A nanobody against the helical face of FlhD

The binder covers a mostly helical surface of the flagellar transcriptional regulator FlhD, where nonpolar side chains lie among polar and charged ones. The structures and the changes in binding described here all come from computation, and none from experiment.

The target sequence: MDTQDIVSEISELNLTYLMLAQQMLAKDRDAALFRLGISEELADILLTMSPAQIVKLASTNMLLCRFRFDDHAILGLVTQPHRDKGLQQSQMSILLARQAVEQIN

The starting nanobody: EVQLQASGGGLVQPGGSLRLSCAASGITSPPNLMSWYRQAPGKQREVVATILLSLLAFYQDSVEGRFTISRDMAKNTVYLQMNSLKPEDTAVYFCNAAIVSPSAEEYWGQGTQVTVSS

Structure prediction before any mutation:
């Protein structure tokens, strides 16, 4: 895959992400905020974006979506072969409980 | 020069069907995003349906289940199949194409009138 193919694939992913985000916000704003993990200010901007603005934003060489979890512990749990599933579930429960406390509105 | 030619509008009774077409010419690559908009008298233009290069489609709530957007990649043409038409669907319908490029190109077709009345 050459450089232009990569840029094209990034643009297609960005378009899909932006269109899905806009539709989700239009149908159920609170659920969309939770699923997208974005601020209310960004959500309001996304809702009002024109097709030209969406295409312009999607045309960047960078993916607009990113991992919501920066915690390597979660990634380690899902990528480990031959591991204790009981321990994995406990660690996942602890990480999810910590994340839920941080959502205060 | 990119040109969009919309057609297929007309007068139809409530519950009837129409199929709109929009052919794109003068393009060097398929548009990344093609959309149908509509504008009723005295109202703002609103998006009705959008289809991506991947053929993934998005619909306004009021038309979901009744309208279907599709595209023919070989003909660079987008269609809007409108079923179970209601008087509130009466509007001028416009097609739109957006192309990913450094200038973020967007093109509009001329409108086609859809009128739903008895």
């Amino acid at each position: 895959m050459d450089t232009q193919d990569i840029v094209s694939e990034i643009s297609e992913l960005n378009l899909t992400y932006l269109m899905l985000a806009q539709q989700m916000l239009a149908k159920d704003r609170d659920a969309a905020l939770f699923r997208l993990g974005i601020s209310e200010e960004l959500a309001d901007i996304l809702l009002t974006m024109s097709p030209a603005q969406i295409v312009k934003l999607a045309s960047t060489n960078m993916l607009l979506c990113r991992f919501r979890f920066d915690d390597h512990a979660i990634l380690g749990l899902v990528t480990q072969p031959h591991r204790d599933k009981g321990l994995q579930q406990s660690q996942m429960s602890i990480l999810l409980a910590r994340q839920a406390v941080e959502q205060i509105n | 020069e990119v040109q969009l030619q919309a057609s297929g509008g007309g007068l139809v009774q409530p519950g009837g069907s129409l199929r709109l077409s929009c052919a794109a010419s003068g393009i060097t690559s398929p548009p990344n995003l093609m959309s149908w908009y509509r504008q009723a008298p005295g109202k703002q233009r609103e998006v009705v349906a959008t289809i991506l290069l991947s053929l993934l489609a998005f619909y306004q709530d009021s038309v979901e289940g009744r309208f279907t957007i599709s595209r023919d990649m070989a003909k660079n043409t987008v269609y809007l199949q409108m079923n179970s038409l209601k008087p509130e669907d009466t509007a001028v319908y416009f097609c739109n194409a957006a192309i990913v490029s450094p200038s973020a190109e967007e093109y509009w077709g001329q409108g086609t009138q859809v009128t739903v009345s008895s």

Numbering runs sequentially along each chain, without an antibody scheme. Every edit is in the binder, and each step is compared with the reference, the best design so far.

The first step changes leucine 56 to phenylalanine in CDR2 and serine 101 to arginine in CDR3. Predicted affinity is lower. The original side chains only graze the target's Thr16 and Ser59, respectively. The bulkier pair cannot be placed reliably, so the cause is unclear, and the start remains the reference.

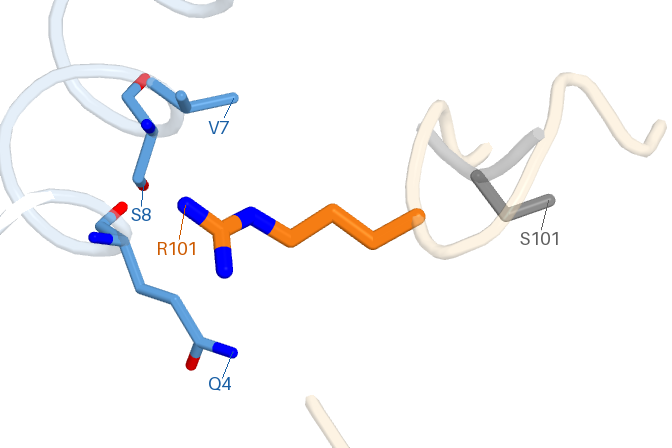
Serine 101 to arginine, overlaid on the earlier pose near target Gln4, Val7 and Ser8, with the old side chain gray, the new one orange and the target blue. Throughout, dashed lines are the polar contacts of just the one model drawn; the text counts only contacts that most of the models share.

Next come leucine 52 to glutamine in CDR2 and serine 101 to threonine. Predicted binding is essentially unchanged. Where leucine rests against target Thr16, glutamine hydrogen bonds to Glu12 and Thr16 and also reaches Leu15, while the new threonine makes no lasting contact. The binder's framework residues Asp61 and Glu64 lose their salt bridges to target Lys27, perhaps cancelling the gain. The reference stays.

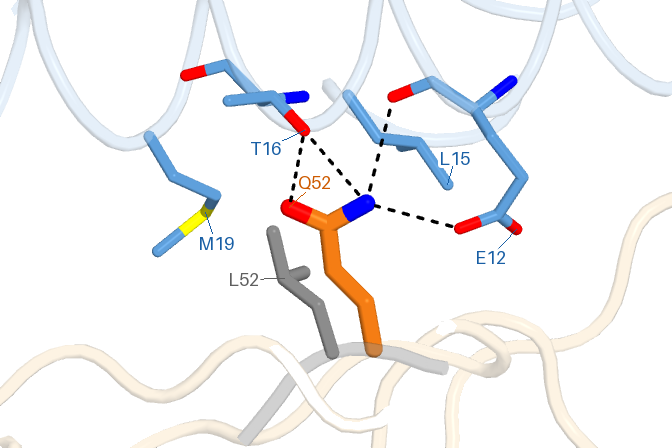
Leucine 52 to glutamine, with target Glu12, Leu15, Thr16 and Met19.

Changing tyrosine 59 to threonine in CDR2 and glutamate 106 to phenylalanine in CDR3 is predicted to impair binding. The tyrosine skims target Gln23, and the glutamate lies against target Ala52. No dependable pose shows what replaces these contacts, and both edits are dropped.

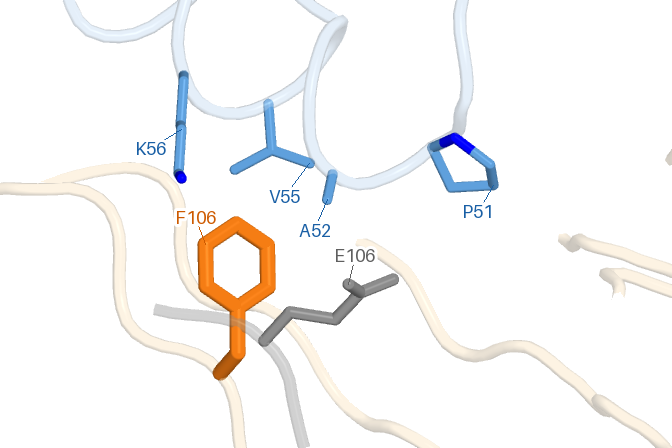
Glutamate 106 to phenylalanine, with target Pro51, Ala52, Val55 and Lys56.

With asparagine 32 to arginine in CDR1 and proline 102 to glycine in CDR3, the predicted effect is positive. Of the target's residues, asparagine meets only Leu15. Arginine lays its long chain across Leu15 and Val55, forms a salt bridge with Glu12, and hydrogen bonds to Ser59 and the Ser11 backbone. Binder position 102 has no steady contact either way, though glycine may loosen the loop. Both edits enter the reference.

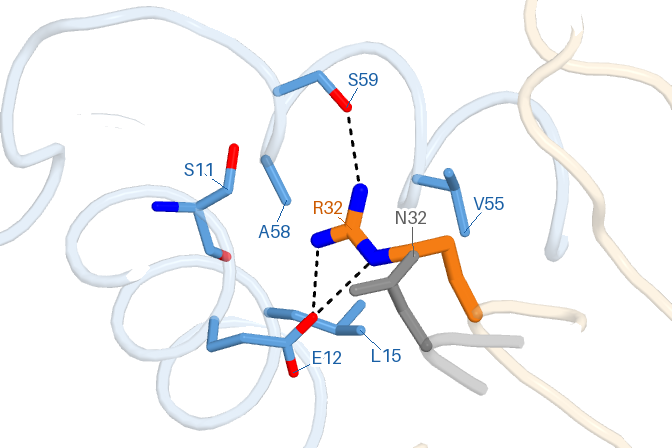
Asparagine 32 to arginine, with target Ser11, Glu12, Leu15, Val55, Ala58 and Ser59.

The next step, phenylalanine 58 to arginine in CDR2 with glutamate 105 to leucine in CDR3, is predicted to weaken binding greatly. The ring covers target Met19, Leu20 and Gln23, whereas the glutamate only brushes target Ala52. The new pose is uncertain, but a charge on that largely nonpolar patch is a plausible cost. Neither edit is kept.

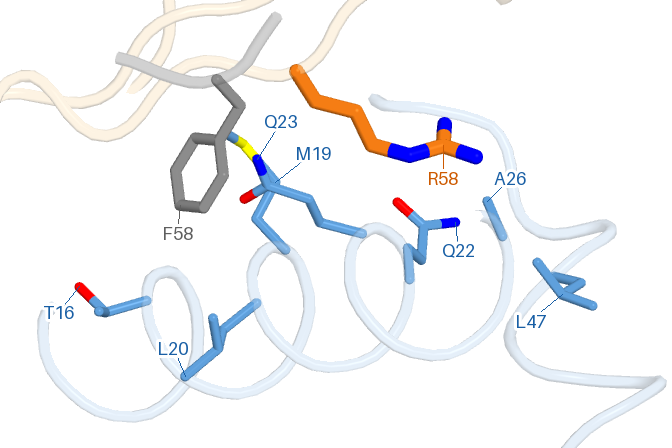
Phenylalanine 58 to arginine, with target Thr16, Met19, Leu20 and Gln23.

For leucine 52 to histidine with valine 100 to glutamate in CDR3, predicted affinity is much lower. The leucine sits against target Leu15 and Thr16, and the valine just reaches target Val55 and Ser59. Both replacements bring polar groups to nonpolar neighbors, though no reliable pose confirms this as the cause. The reference stands.

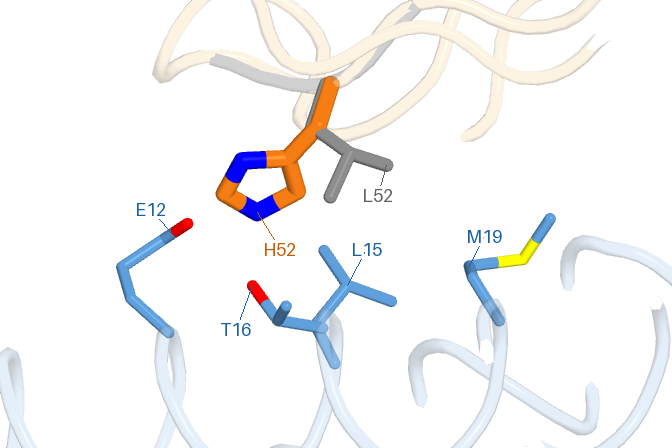
Leucine 52 to histidine, overlaid on the earlier pose, with target Glu12, Leu15, Thr16 and Met19.

Threonine 50 to methionine in CDR2, together with glutamate 106 to glutamine, has a strongly negative predicted effect. In the reference these residues contact target Met19 and Pro51, respectively. Crowding at the first site or lost charge at the second could matter, but the variant's placement is too uncertain to tell, and it is discarded.

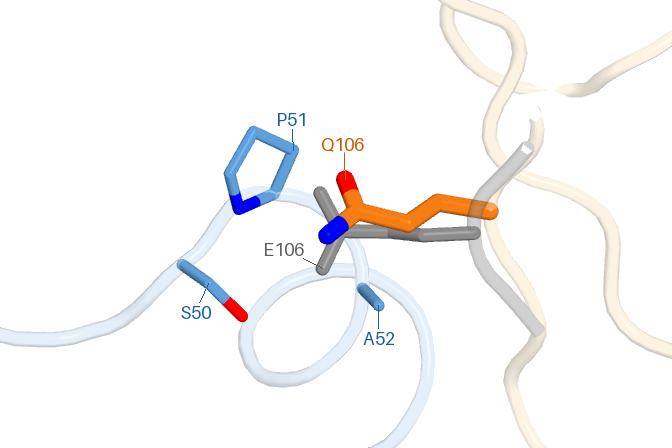
Glutamate 106 to glutamine, with target Ser50, Pro51 and Ala52.

Changing leucine 56 to isoleucine and valine 100 to leucine is predicted to strengthen binding. The longer Leu100 settles against target Val55, which valine only grazes, a likely gain in hydrophobic burial. Isoleucine meets target Thr16 more lightly than its predecessor. Elsewhere, binder Leu53 gains contact with target Glu12, and binder Arg32 loses its hydrogen bond to target Ser59. The pair is carried forward.

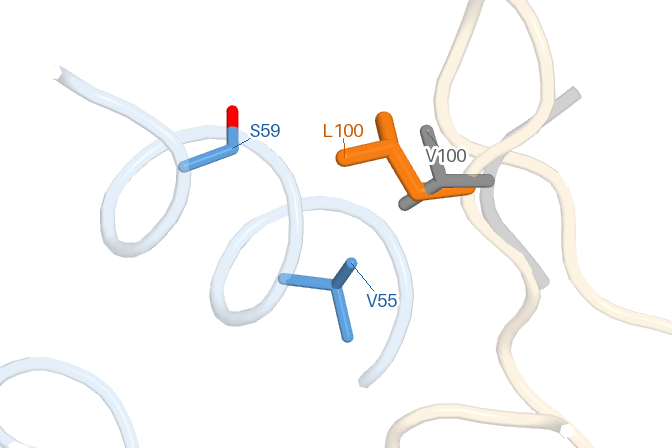
Valine 100 to leucine, with target Val55 and Ser59.

Isoleucine 56 to phenylalanine and leucine 100 to asparagine follow, and predicted affinity is far lower. No trustworthy pose emerges. Asparagine is a poor hydrophobic partner for target Val55, but the ring replacing a light contact with target Thr16 could also contribute. Both are set aside.

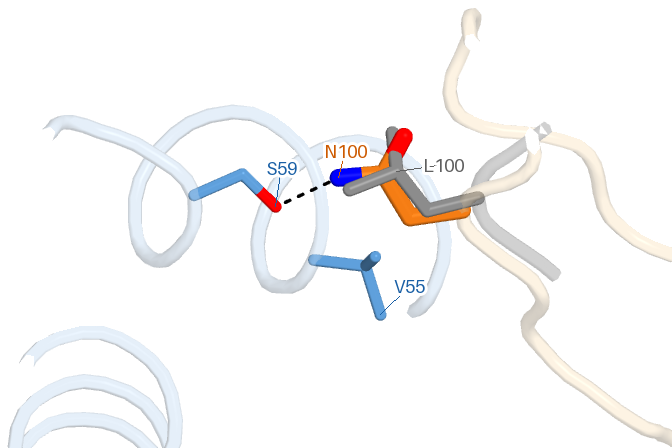
Leucine 100 to asparagine, with target Val55 and Ser59.

Leucine 53 to proline in CDR2, with serine 103 to aspartate in CDR3, is predicted to improve binding. Proline trades leucine's contact with target Glu12 for a light touch on Glu12 and Leu15, and may stiffen the loop. Aspartate forms a salt bridge with target Lys56, where serine has no steady partner. Binder Glu106 also gains a hydrogen bond to target Ser50. This becomes the reference.

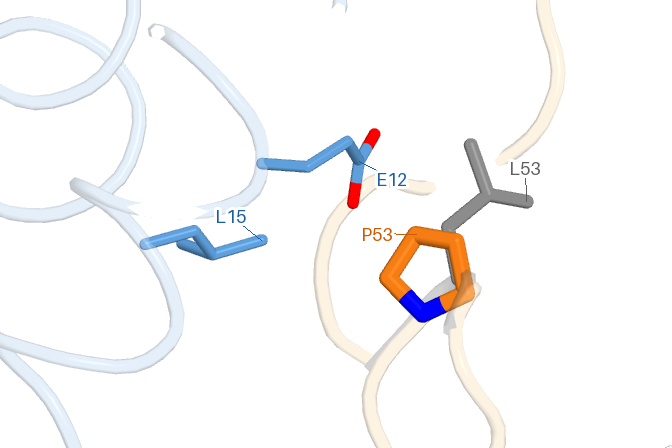
Leucine 53 to proline, with target Glu12 and Leu15.

When the edits are leucine 52 to tyrosine and, in CDR3, asparagine 96 to valine, the predicted effect is strongly negative. The leucine now nestles among target Leu15, Thr16 and Met19, while the asparagine is at the fringe of target Pro51. A rigid ring may fit the leucine's place badly, but the pose is unresolved. The reference is unchanged.

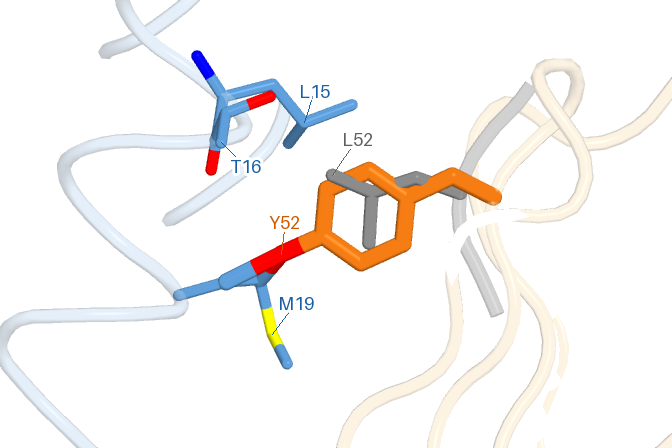
Leucine 52 to tyrosine, with target Leu15, Thr16 and Met19.

Serine 54 to threonine in CDR2 and glutamate 106 to tyrosine are predicted to impair binding severely. Threonine, like serine, only skims target Thr16, now brushing Glu12 too. The glutamate hydrogen bonds to target Ser50 and the Ala52 backbone and lies against Pro51 and Ala52. Tyrosine retains only the nonpolar contact with Ala52, which probably explains much of the loss. Neither is retained.

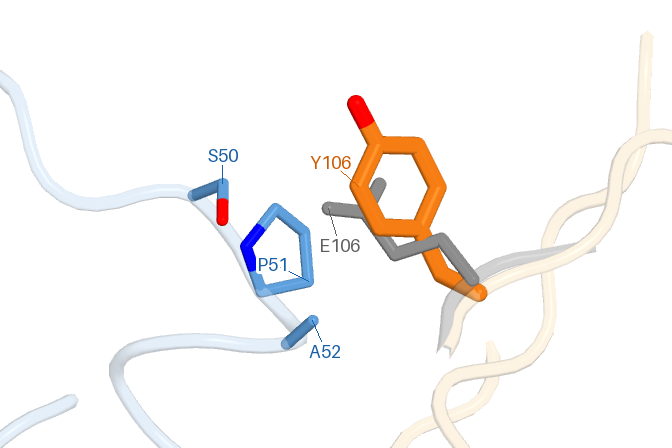
Glutamate 106 to tyrosine, with target Ser50, Pro51 and Ala52.

With leucine 52 to serine and tyrosine 59 to serine, predicted affinity is lower. The short Ser52 keeps target Met19 but gives up Leu15 and Thr16. Binder position 59 still hydrogen bonds to target Gln23 through backbone, so lost coverage at 52 seems the likelier cause. The reference holds.

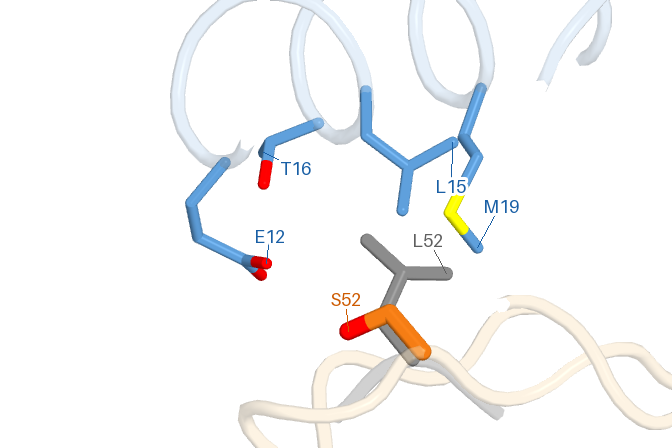
Leucine 52 to serine, with target Glu12, Leu15, Thr16 and Met19.

Another step combines leucine 33 to phenylalanine in CDR1 with isoleucine 56 to proline, and is predicted to weaken binding sharply. The leucine spans target Leu15, Met19, Pro51 and Val55, while the isoleucine hardly reaches target Thr16. The ring may overfill a central site, or proline may distort CDR2. Without a reliable pose the question stays open, and both are dropped.

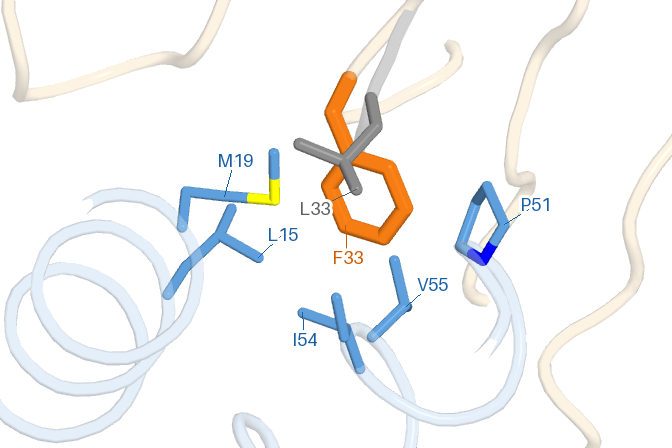
Leucine 33 to phenylalanine, overlaid on the earlier pose, with target Leu15, Met19, Pro51, Ile54 and Val55.

For leucine 52 to lysine and isoleucine 56 to arginine, the predicted effect is large and negative. Lysine forms a salt bridge with target Glu12 and a hydrogen bond to Thr16 but leaves Met19, and the new arginine stays peripheral to Thr16. Binder Arg32 loses its own salt bridge to target Glu12, suggesting that the positive charges compete. The variant is set aside.

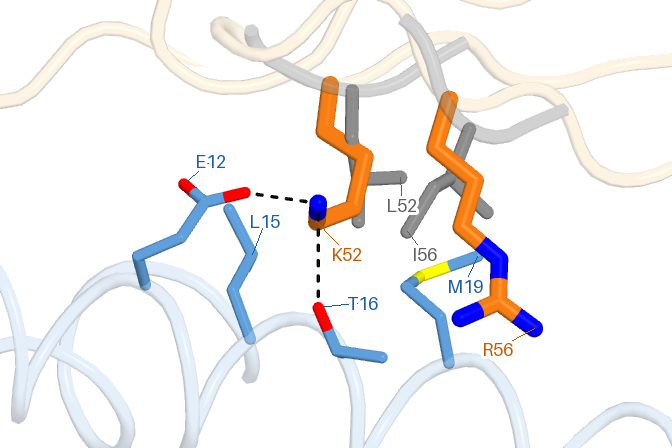
Leucine 52 to lysine and isoleucine 56 to arginine, with target Glu12, Leu15, Thr16 and Met19.

Arginine 32 to leucine, with glycine 102 to proline, is predicted to impair binding. Leucine holds target Val55 but loses Leu15 and the polar links to Ser11 and Glu12, a likely source of the decline. Binder position 102 again has no steady contact. The reference stays.

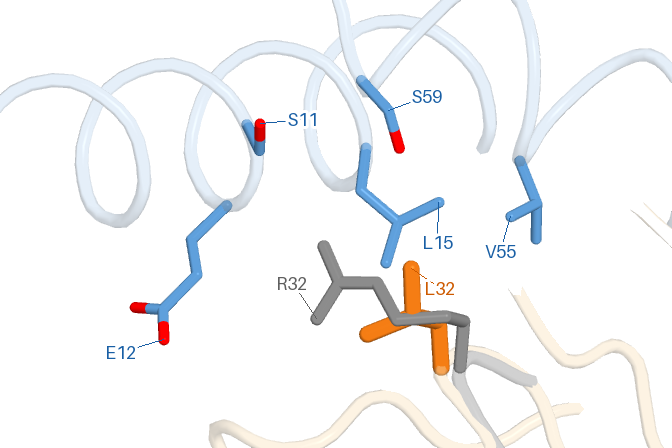
Arginine 32 to leucine, with target Ser11, Glu12, Leu15, Val55 and Ser59.

After arginine 32 to lysine and phenylalanine 58 to alanine, predicted affinity is much lower. Lysine lies on target Leu15 and Val55 but, despite its charge, engages neither Ser11 nor Glu12. Alanine loses target Leu20, and the binder's hydrogen bonds to target Gln23 and Ser50 also disappear. The damage appears widespread, and neither edit is kept.

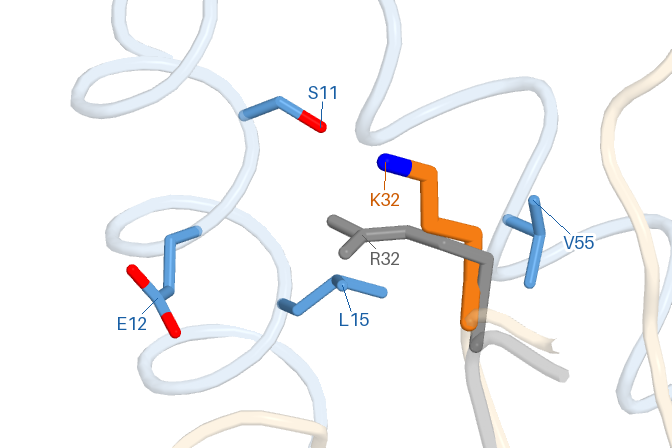
Arginine 32 to lysine, with target Ser11, Glu12, Leu15 and Val55.

Changing arginine 32 to glutamine and proline 53 to leucine is predicted to weaken binding. Glutamine keeps only target Val55, probably lacking both the reach and the charge for arginine's other contacts. Leucine, like proline, just brushes target Glu12. The reference stands.

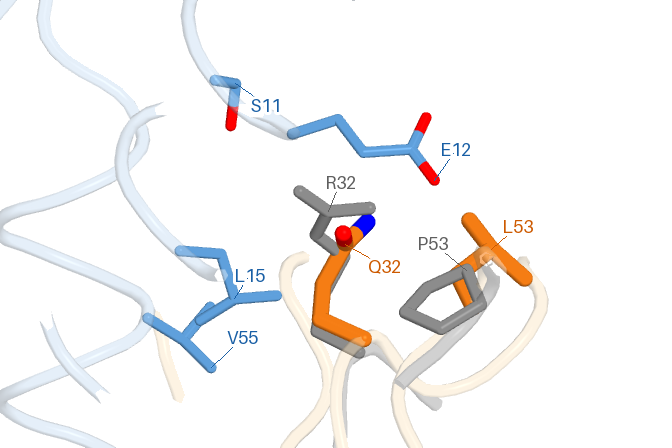
Arginine 32 to glutamine and proline 53 to leucine, with target Ser11, Glu12, Leu15 and Val55.

Threonine 50 to valine with leucine 100 to phenylalanine has a negative predicted effect. Valine preserves the contact with target Met19, and the ring extends from target Val55 to Lys56 and Ser59, although binder Ala104 loses target Val55. The contacts do not clearly explain the decline, and the edits are dropped.

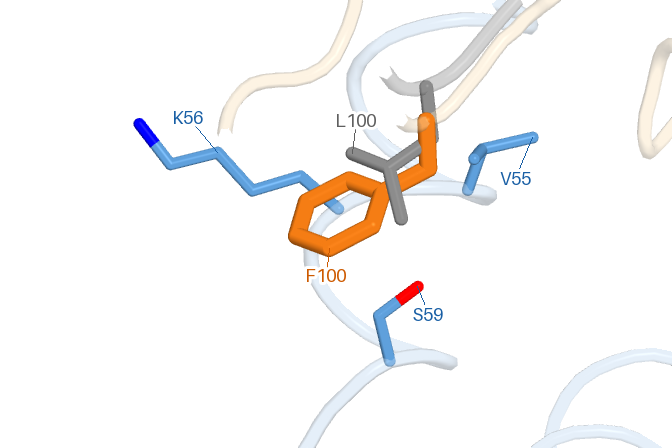
Leucine 100 to phenylalanine, with target Val55, Lys56 and Ser59.

The best design overall differs from the start by Arg32, Pro53, Ile56, Leu100, Gly102 and Asp103. Its predicted affinity is much higher than the start's, and its interface is modelled with moderate confidence.

The final sequence: EVQLQASGGGLVQPGGSLRLSCAASGITSPPRLMSWYRQAPGKQREVVATILPSLIAFYQDSVEGRFTISRDMAKNTVYLQMNSLKPEDTAVYFCNAAILSGDAEEYWGQGTQVTVSS

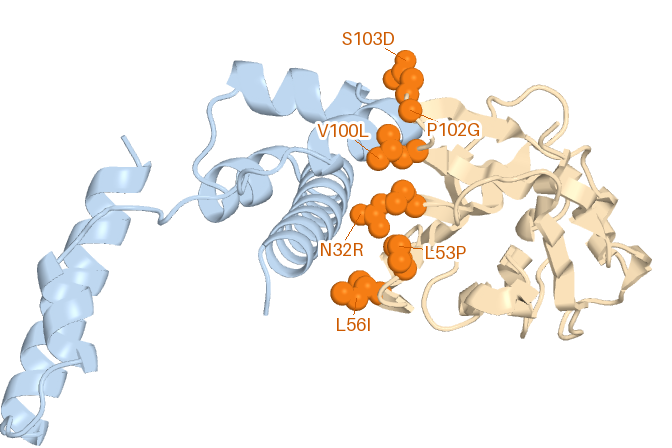
The final complex, with the target pale blue, the binder pale orange and the side chains that differ from the start as orange spheres.

Since edits always come in pairs, preferences at single positions are inferences. The predictions favor a hydrophobic center, with binder Leu33, Leu52 and Leu100 covering target Leu15, Met19, Pro51 and Val55, and binder Phe58 over target Met19 and Leu20. Small side chains at binder positions 50, 98 and 104 fill in around them. At the rim they favor matched polar partners: binder Arg32 for target Ser11 and Glu12, Asp103 for target Lys56, Glu106 for target Ser50 and the Ala52 backbone, and Asp61 for target Lys27.

They disfavor aromatic rings in place of the central leucines, polar side chains at binder position 100, extra positive charge competing for target Glu12, and the replacements tried for binder Arg32, Phe58 and Glu106. Binder position 52 can accommodate glutamine, but with no net predicted gain.